The target is a type II toxin-antitoxin system RelE/ParE family toxin.

Target sequence: MLVVDHSTKFISFLSKIKNKVDRERVKKHIKKIIQNPEIGKPMKYSRKGTREVYIGSFRLSYVYIEKENKVVLFDLYHKDKQ

Starting minibinder, 72 residues: SRLEREVARRARKYLPDDQARRFGRAMVAIGRQLGFTPEDVLDDVPVYVSLMAHMTPETRERMLETHEPVAA

Structure prediction before any mutation:
Amino acid sequence: MLVVDHSTKFISFLSKIKNKVDRERVKKHIKKIIQNPEIGKPMKYSRKGTREVYIGSFRLSYVYIEKENKVVLFDLYHKDKQ
Amino acid sequence: SRLEREVARRARKYLPDDQARRFGRAMVAIGRQLGFTPEDVLDDVPVYVSLMAHMTPETRERMLETHEPVAA
């Protein structure tokens, strides 16, 4: 069974997205990650071990720990603030 | 409020009564602060319930704590 954890930053940001279209896109991609944790693009170099999903103007950063079948939702941010 | 009770009712699938009530209050308080309609608040509940289905009790408690304002 997949286990999910989150950062405070991620879960706080999720609750505060004001734009309805953006909220729906983000919620949809969270469901997709839960269904298949390997859909995110694996990151390289200093971010090796993390994956990202692109959601319009947003980036969702997470880690998938295969040995534990565990997803940790780390960050959700707007691309203009990379 | 009725909205708080409805949110709590939907969360009881994975949360015991006390935590479900806390969740209902927190979601409504955040929505109110941000100007959401009751429909907007309810539309967010399914993603949280989906996440809860995969969380340990300890992770669920941390999520609840993050959403709750600190009492004055």

All structures and binding changes here are computed by a model, not measured.

Relative to the starting binder, our first template, Arg62Leu makes the predicted interaction far weaker. In the binder's fourth helix, Arg62 forms a salt bridge with target Asp5 and a hydrogen bond to the backbone of target His6. A leucine side chain can do neither, which may be why this design cannot be placed reliably on the target.

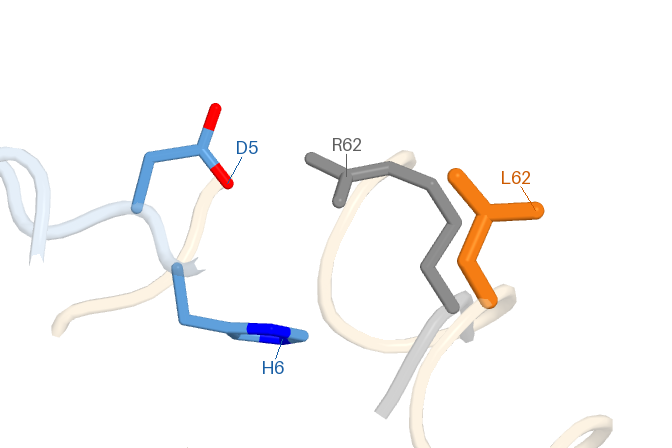
Arg62Leu overlaid on the template's pose, with the old side chain gray, the new one orange, and target Asp5 and His6 blue. In every panel, a dashed line is a polar contact in that particular model; the description keeps to bonds found in a majority of the models.

The binder with Thr56Ser is a much weaker predicted hit than the template. Thr56 sits in a binder loop and makes no lasting contact with the target, yet removing its methyl group leaves the binding mode uncertain. The contacts don't explain this one.

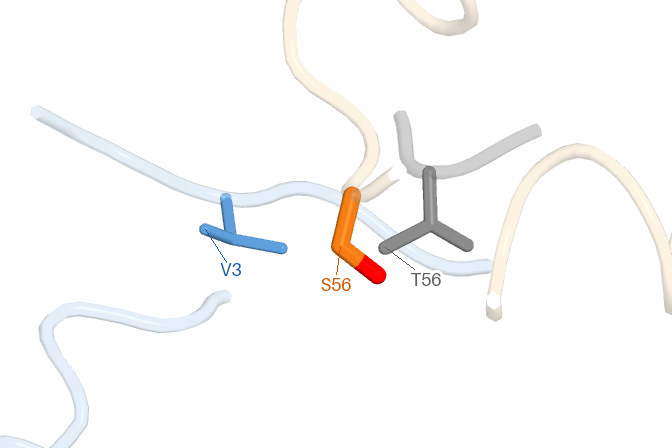
Thr56Ser, shown with target Val3.

Met63Asn likely makes the design a far looser binder than the template. Met63, in the fourth helix, rests against target His6 and Ile11. Asparagine is shorter and polar, so it probably covers that isoleucine poorly, and no convincing complex emerges.

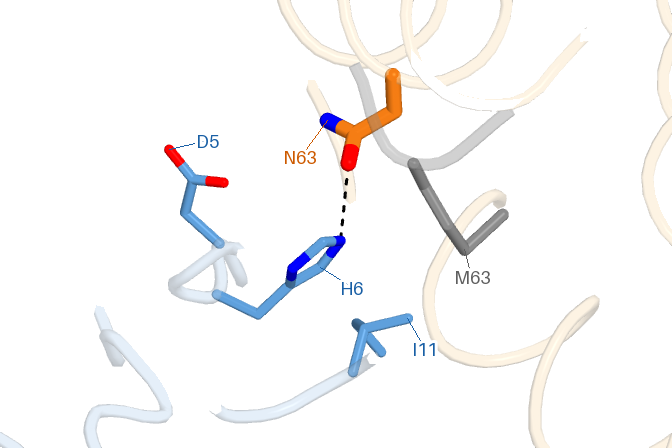
Met63Asn, with target Asp5, His6 and Ile11.

The computed verdict on Tyr48Leu/Val49Leu/His54Arg/Thr59Val is greatly worsened binding, with no dependable pose. In the template, Tyr48 touches target Leu14 and hydrogen-bonds to the Ser15 backbone, His54 engages target Leu2, Val4 and Ile34, and Thr59 lies against target Asp5. Binder Val49 has no regular partner. Losing the tyrosine's ring and hydroxyl could matter, but the mutations cannot be separated here.

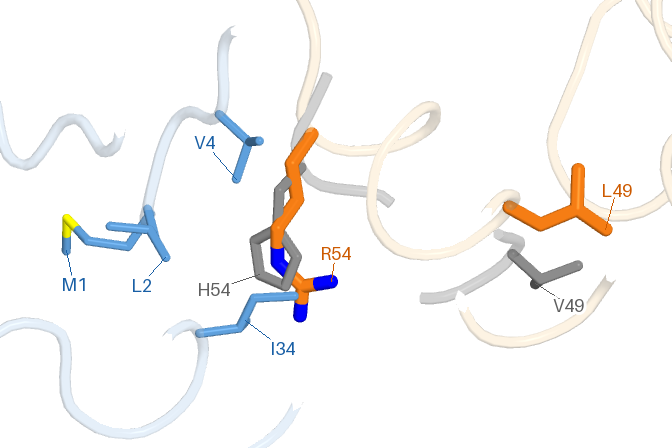
His54Arg and Val49Leu, with target Met1, Leu2, Val4 and Ile34.

The Phe36Trp/His54Val/Met55Tyr/Met63Leu variant is expected to bind far less avidly than the template. It enlarges two loop residues, Phe36 against target Lys18 and Arg23, and Met55 against target His6. It also puts branched side chains where His54 meets the target's first strand and Met63 meets target Ile11. With the resulting arrangement unresolved, a poor steric fit is only a guess.

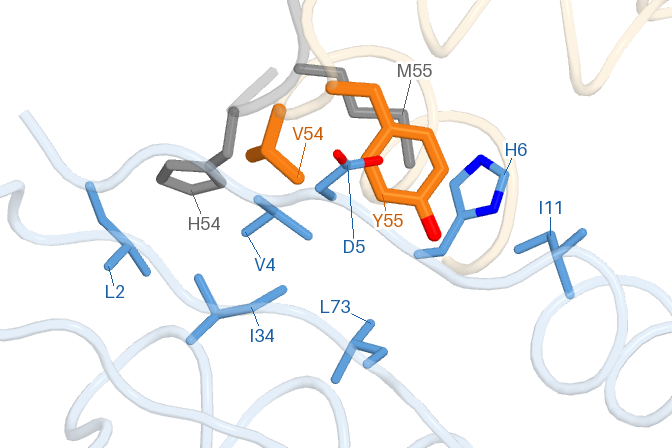
His54Val and Met55Tyr overlaid on the template's pose, with target residues including Leu2, Val4, His6 and Ile34.

The predicted affinity conferred by Thr59Tyr trails the template's by a wide margin. The small Thr59 in the fourth helix sits against target Asp5. Tyrosine keeps a hydroxyl but carries it much farther out on a rigid ring. That geometry may not suit the site, though there is no trustworthy complex to check it against.

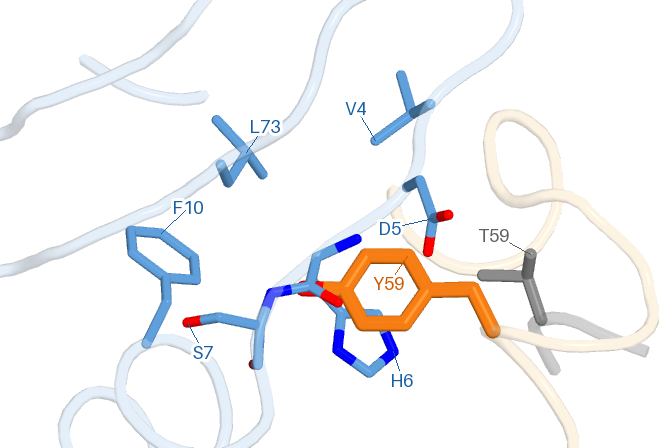
Thr59Tyr overlaid on the template's pose, with target residues including Asp5, His6 and Phe10.

Relative to the template, Tyr48Val/Leu51Met/Arg62Tyr/Thr66Trp makes the modelled interaction much weaker, and the binder finds no settled position. Before mutation, Leu51 contacts target Ile30 and Ile34, Thr66 contacts target Ile11 and Ser12, and Tyr48 reaches target Leu14. The Arg62 salt bridge to target Asp5 is again impossible, a plausible contributor given Arg62Leu.

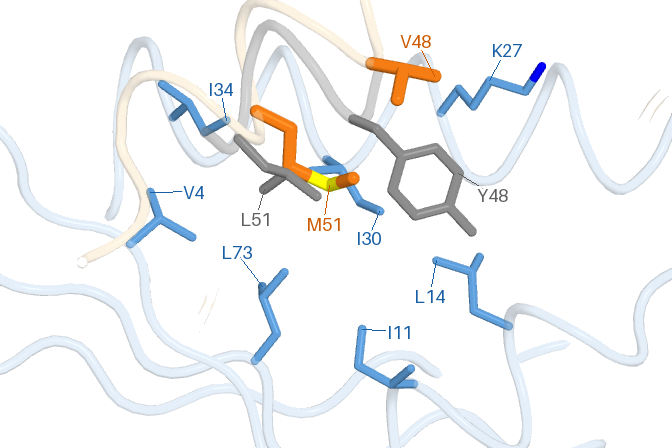
Leu51Met and Tyr48Val, with target residues including Leu14, Ile30 and Ile34.

With Asp18Glu/His54Arg/Thr56Ser/Met63Leu, the binder is a far weaker computed hit than the template. Binder Asp18 and Thr56 have no persistent target contacts, whereas His54 and Met63 lie along target Val4 and His6, respectively. The new contacts cannot be read with confidence. Thr56Ser produces a similar drop alone, so this says little about the other mutations.

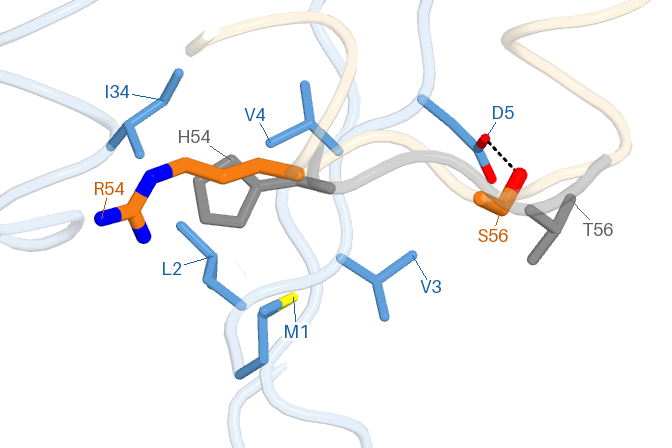
His54Arg and Thr56Ser, with target Met1 through Asp5 and Ile34.

Asp43Arg/Ser50Val/Leu51Asn/Thr66His is predicted to give a much looser binder than the template, without a clear docking position. Reversing the charge of Asp43 could in principle relieve repulsion from target Glu24. However, Leu51Asn puts a polar amide where leucine meets target Ile30 and Ile34, which may be costly. Changing Ser50, which grazes target Ile34, and Thr66, beside target Ile11, further clouds the cause.

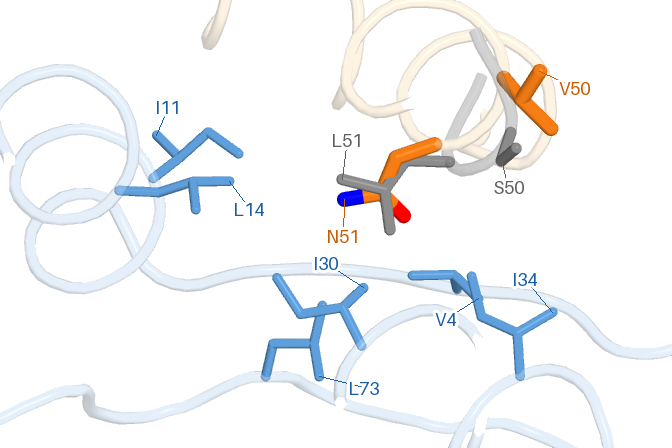
Leu51Asn and Ser50Val overlaid on the template's pose, with target residues including Val4, Ile30 and Ile34.

For Val47Phe, the computed verdict is improved binding. Val47, in the binder's third helix, contacts target Lys27 and Ile30. Phenylalanine keeps both and also reaches target Leu14 and Lys31, so the ring appears to fill out a patch made of aliphatic residues and the hydrocarbon stems of lysines.

Nearby, binder Asp44 now leans on target Arg23. The gain comes despite the loss of the Tyr48 hydrogen bond to target Ser15, and of packing by Leu51 on target Ile30 and Met55 on target His6. This design becomes the template.

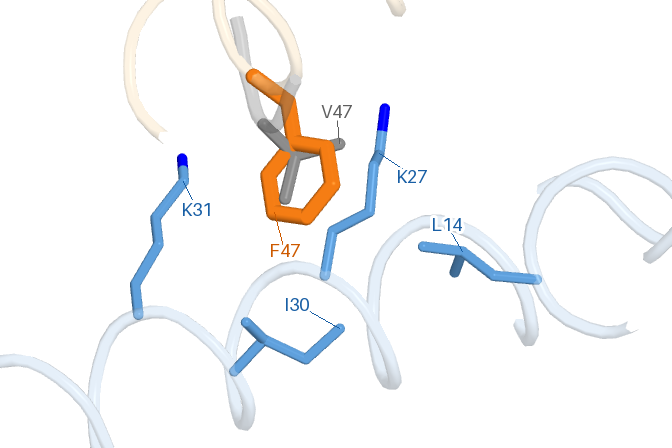
Val47Phe, with target Leu14, Lys27, Ile30 and Lys31.

The Ile30Gln/Phe47Gln/Leu51Ile/His67Trp variant is expected to bind far less avidly than the new template. Binder Ile30 and His67 both touch target Ser15, while Leu51 only brushes target Ile30 and Ile34. Trading the Phe47 ring for a polar amide is the natural suspect, but it is not isolated, and the variant's placement is too uncertain to inspect.

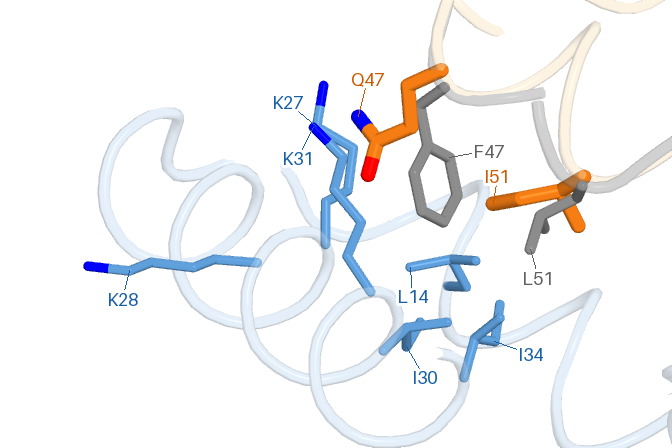
Phe47Gln and Leu51Ile overlaid on the template's pose, with target residues including Leu14, Lys27, Ile30 and Ile34.

The predicted affinity conferred by His54Arg/Thr59Val/Thr66Asp/His67Leu exceeds that of the template. Arg54 preserves histidine's hydrogen bonds to the backbones of target Leu2 and Val4 and its packing against Val4 and Ile34. Val59 stays against target Asp5 but gives up threonine's hydrogen bonds to Asp5 and His6. Asp66 still touches target Ile11 and trades contact with target Ser12 for a hydrogen bond to the Lys9 backbone. Leu67 lies on target Ile11, whereas histidine contacts Ser15.

Elsewhere, binder Leu34 picks up target Lys18, Met63 gains a backbone hydrogen bond with target His6, and Asp44 loses its packing against target Arg23. A carboxylate near the start of a target helix and extra nonpolar cover for Ile11 are both plausible benefits, though neither is tested alone. All four mutations join Phe47 in the template.

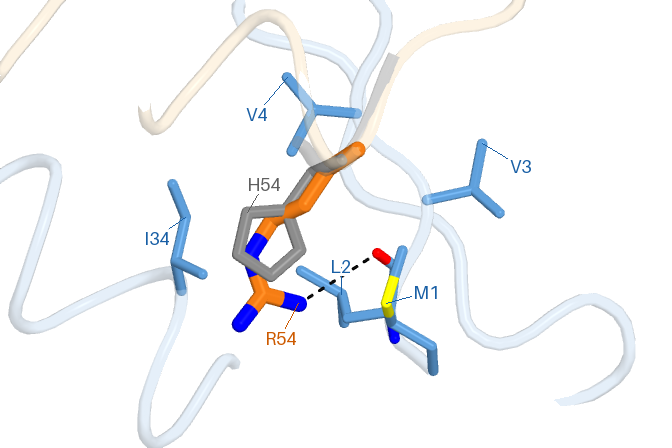
His54Arg, with target Met1, Leu2, Val3, Val4 and Ile34.

Relative to this template, Phe36Asp/Asp44Tyr/Val59Trp/Met63Leu makes the predicted interaction weaker. Asp36 replaces aromatic packing on target Lys20 and Arg23 with a salt bridge to Arg23. Tyr44 does the reverse, exchanging salt bridges to target Arg23 and Lys27 for packing, plus a hydrogen bond to the target Leu14 backbone. Trp59 hydrogen-bonds with target Asp5 and His6, while Leu63 keeps target Ile11 but lets go of His6.

Binder Tyr48, Met55 and Asp66 also gain contacts, but Arg62 loses its bonds to target Asp5 and His6. The additions apparently fail to repay the losses, so the template stays.

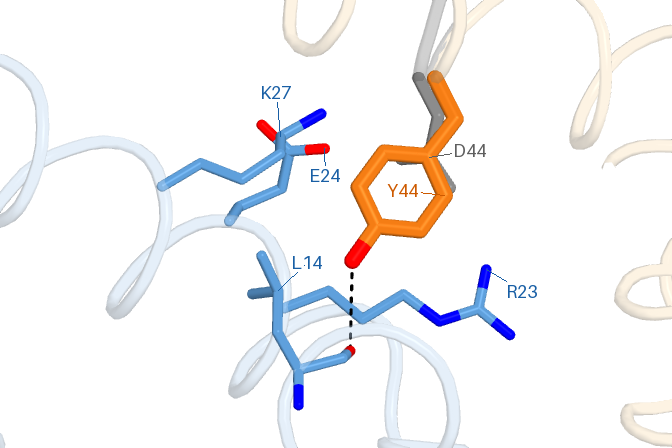
Asp44Tyr, with target Leu14, Arg23, Glu24 and Lys27.

The binder with Phe36Arg/Tyr48Gly/Arg54His/Met63Arg is a much weaker predicted hit than the template. Arg36 hydrogen-bonds to the target Ser15 backbone but brings positive charge up to target Arg23. Gly48 loses tyrosine's light contacts and may destabilize the third helix. His54 holds target Val4 and Ile34 without the bond to Leu2, and Arg63 leaves target Ile11 for a salt bridge with Asp5.

The whole binder shifts, with its Asp43 and Thr56 reaching target Lys20 and Val3, while its Ile30 and Leu34 leave target Ser15, Lys16 and Lys18. Repulsion and lost nonpolar packing could both contribute.

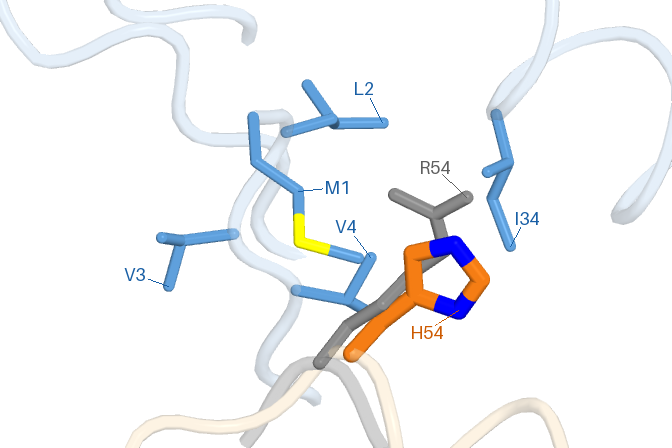
Arg54His, with target Met1 through Val4 and Ile34.

Asp43Ala/Met55Arg/Arg62Glu/Asp66Ser is expected to make a far looser binder than the template, and it yields no credible pose. Asp43 only skims target Lys27, but Met55 contacts target Val4 and Asp66 bonds to the target Lys9 backbone. Arg62Glu turns the partner of target Asp5 into a like charge, a likely liability among these mutations.

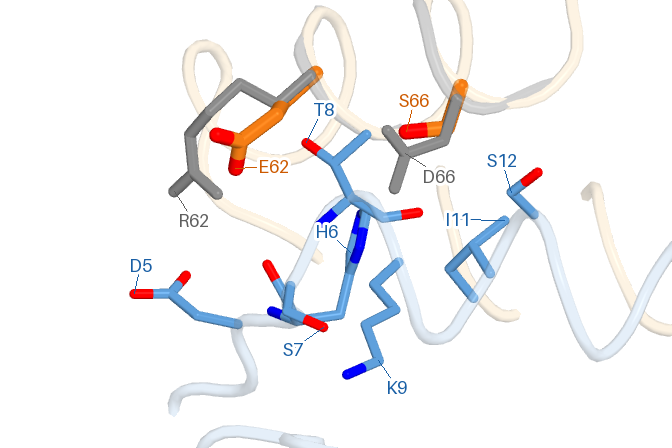
Asp66Ser and Arg62Glu, with target residues including Asp5, His6, Lys9 and Ile11.

The modelled verdict on Tyr48Ser/Leu51Met/Arg54Ile/Asp66Asn is sharply worsened binding. Binder Tyr48 and Leu51 make only glancing contacts in the template, while Arg54 engages target Leu2, Val4 and Ile34. Isoleucine offers no side-chain hydrogen bonds there, and Asn66 removes the charge near target Lys9. The complex is too poorly defined to tell which matters.

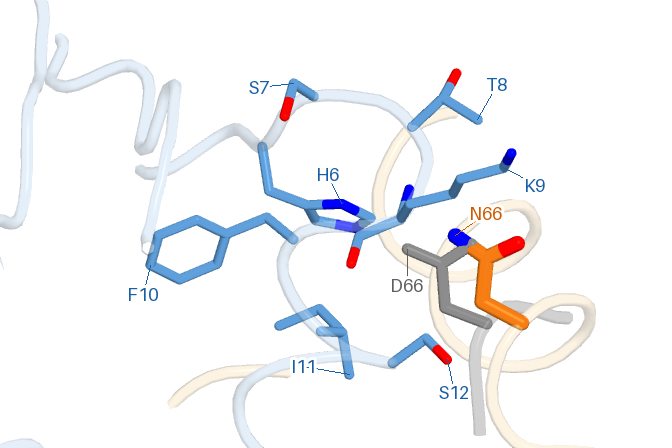
Asp66Asn overlaid on the template's pose, with target His6 through Ser12.

The Asp66Ile variant is predicted to bind about as well as the template. Isoleucine drops the hydrogen bond to target Lys9 and instead nestles against target Thr8, Ile11 and Ser12. Binder Met55 regains target His6, while Leu34 loses target Lys18, Phe47 loses target Lys31, and Met63 loses its backbone bond with His6. The gains and losses seem to cancel, and the template keeps Asp66.

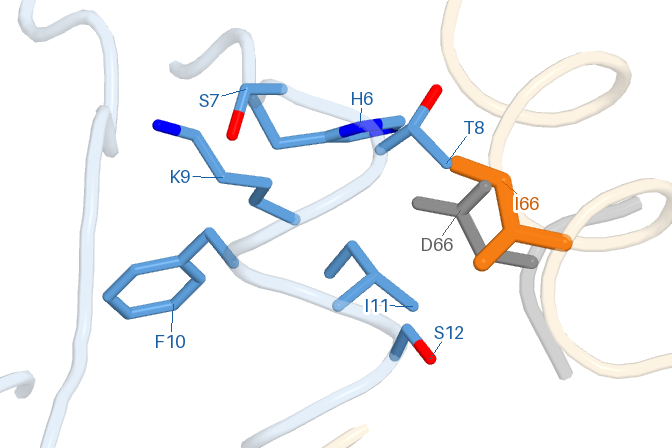
Asp66Ile, with target residues including Thr8, Lys9, Ile11 and Ser12.

The computed affinity with Val70Ala roughly equals that of the template. This position lies in the binder's C-terminal tail, where neither residue keeps hold of the target, so trimming it presumably costs nothing at the interface. Val70 is retained.

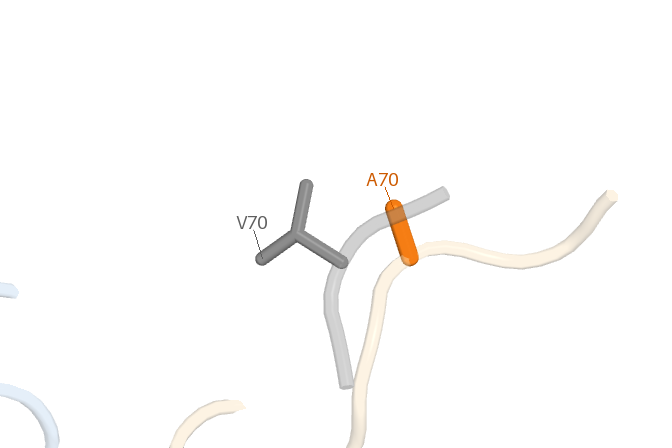
Val70Ala, with no target residue near enough to show.

The best design is Val47Phe/His54Arg/Thr59Val/Thr66Asp/His67Leu, which has a confidently modelled interface and is predicted to bind far better than the starting binder.

Final sequence: SRLEREVARRARKYLPDDQARRFGRAMVAIGRQLGFTPEDVLDDVPFYVSLMARMTPEVRERMLEDLEPVAA

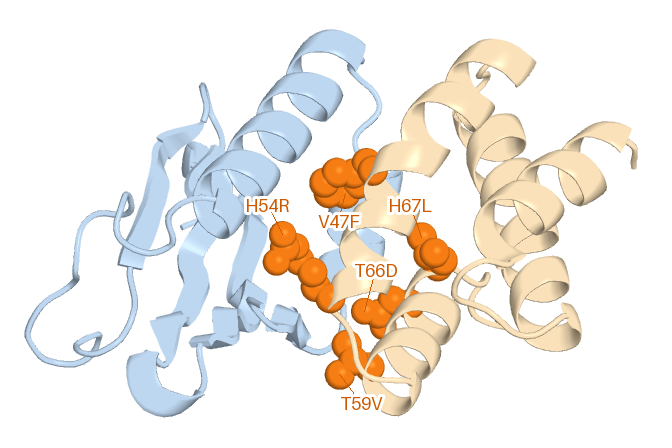
The final complex, with the target pale blue, the binder pale orange, and side chains that differ from the start as orange spheres.

For this target, the predictions favor a large nonpolar side chain at binder position 47, spanning target Leu14, Lys27, Ile30 and Lys31. Phenylalanine there is the only gain traced to a single mutation. They also favor Arg62 paired with target Asp5, and Met63 over target His6 and Ile11. Binder position 54 attaches to the target's first strand with either histidine or arginine, partly through its own backbone.

Arg54, Val59, Asp66 and Leu67 are favored as a set, with the last two bordering target Ile11, although isoleucine serves about equally at 66. Context matters, since Arg54 and Val59 also appear in a design that fares very poorly. Facing target Lys20, Arg23 and Lys27, the best design keeps aromatic Phe36 and acidic Asp40 and Asp44.

Single mutations argue against Leu62, Asn63, Tyr59 and even the mild-looking Ser56 in the binder. Combined mutations suggest, less firmly, avoiding polar residues at 47 and 51, a smaller residue at 48, and positive charge at 36 beside target Arg23.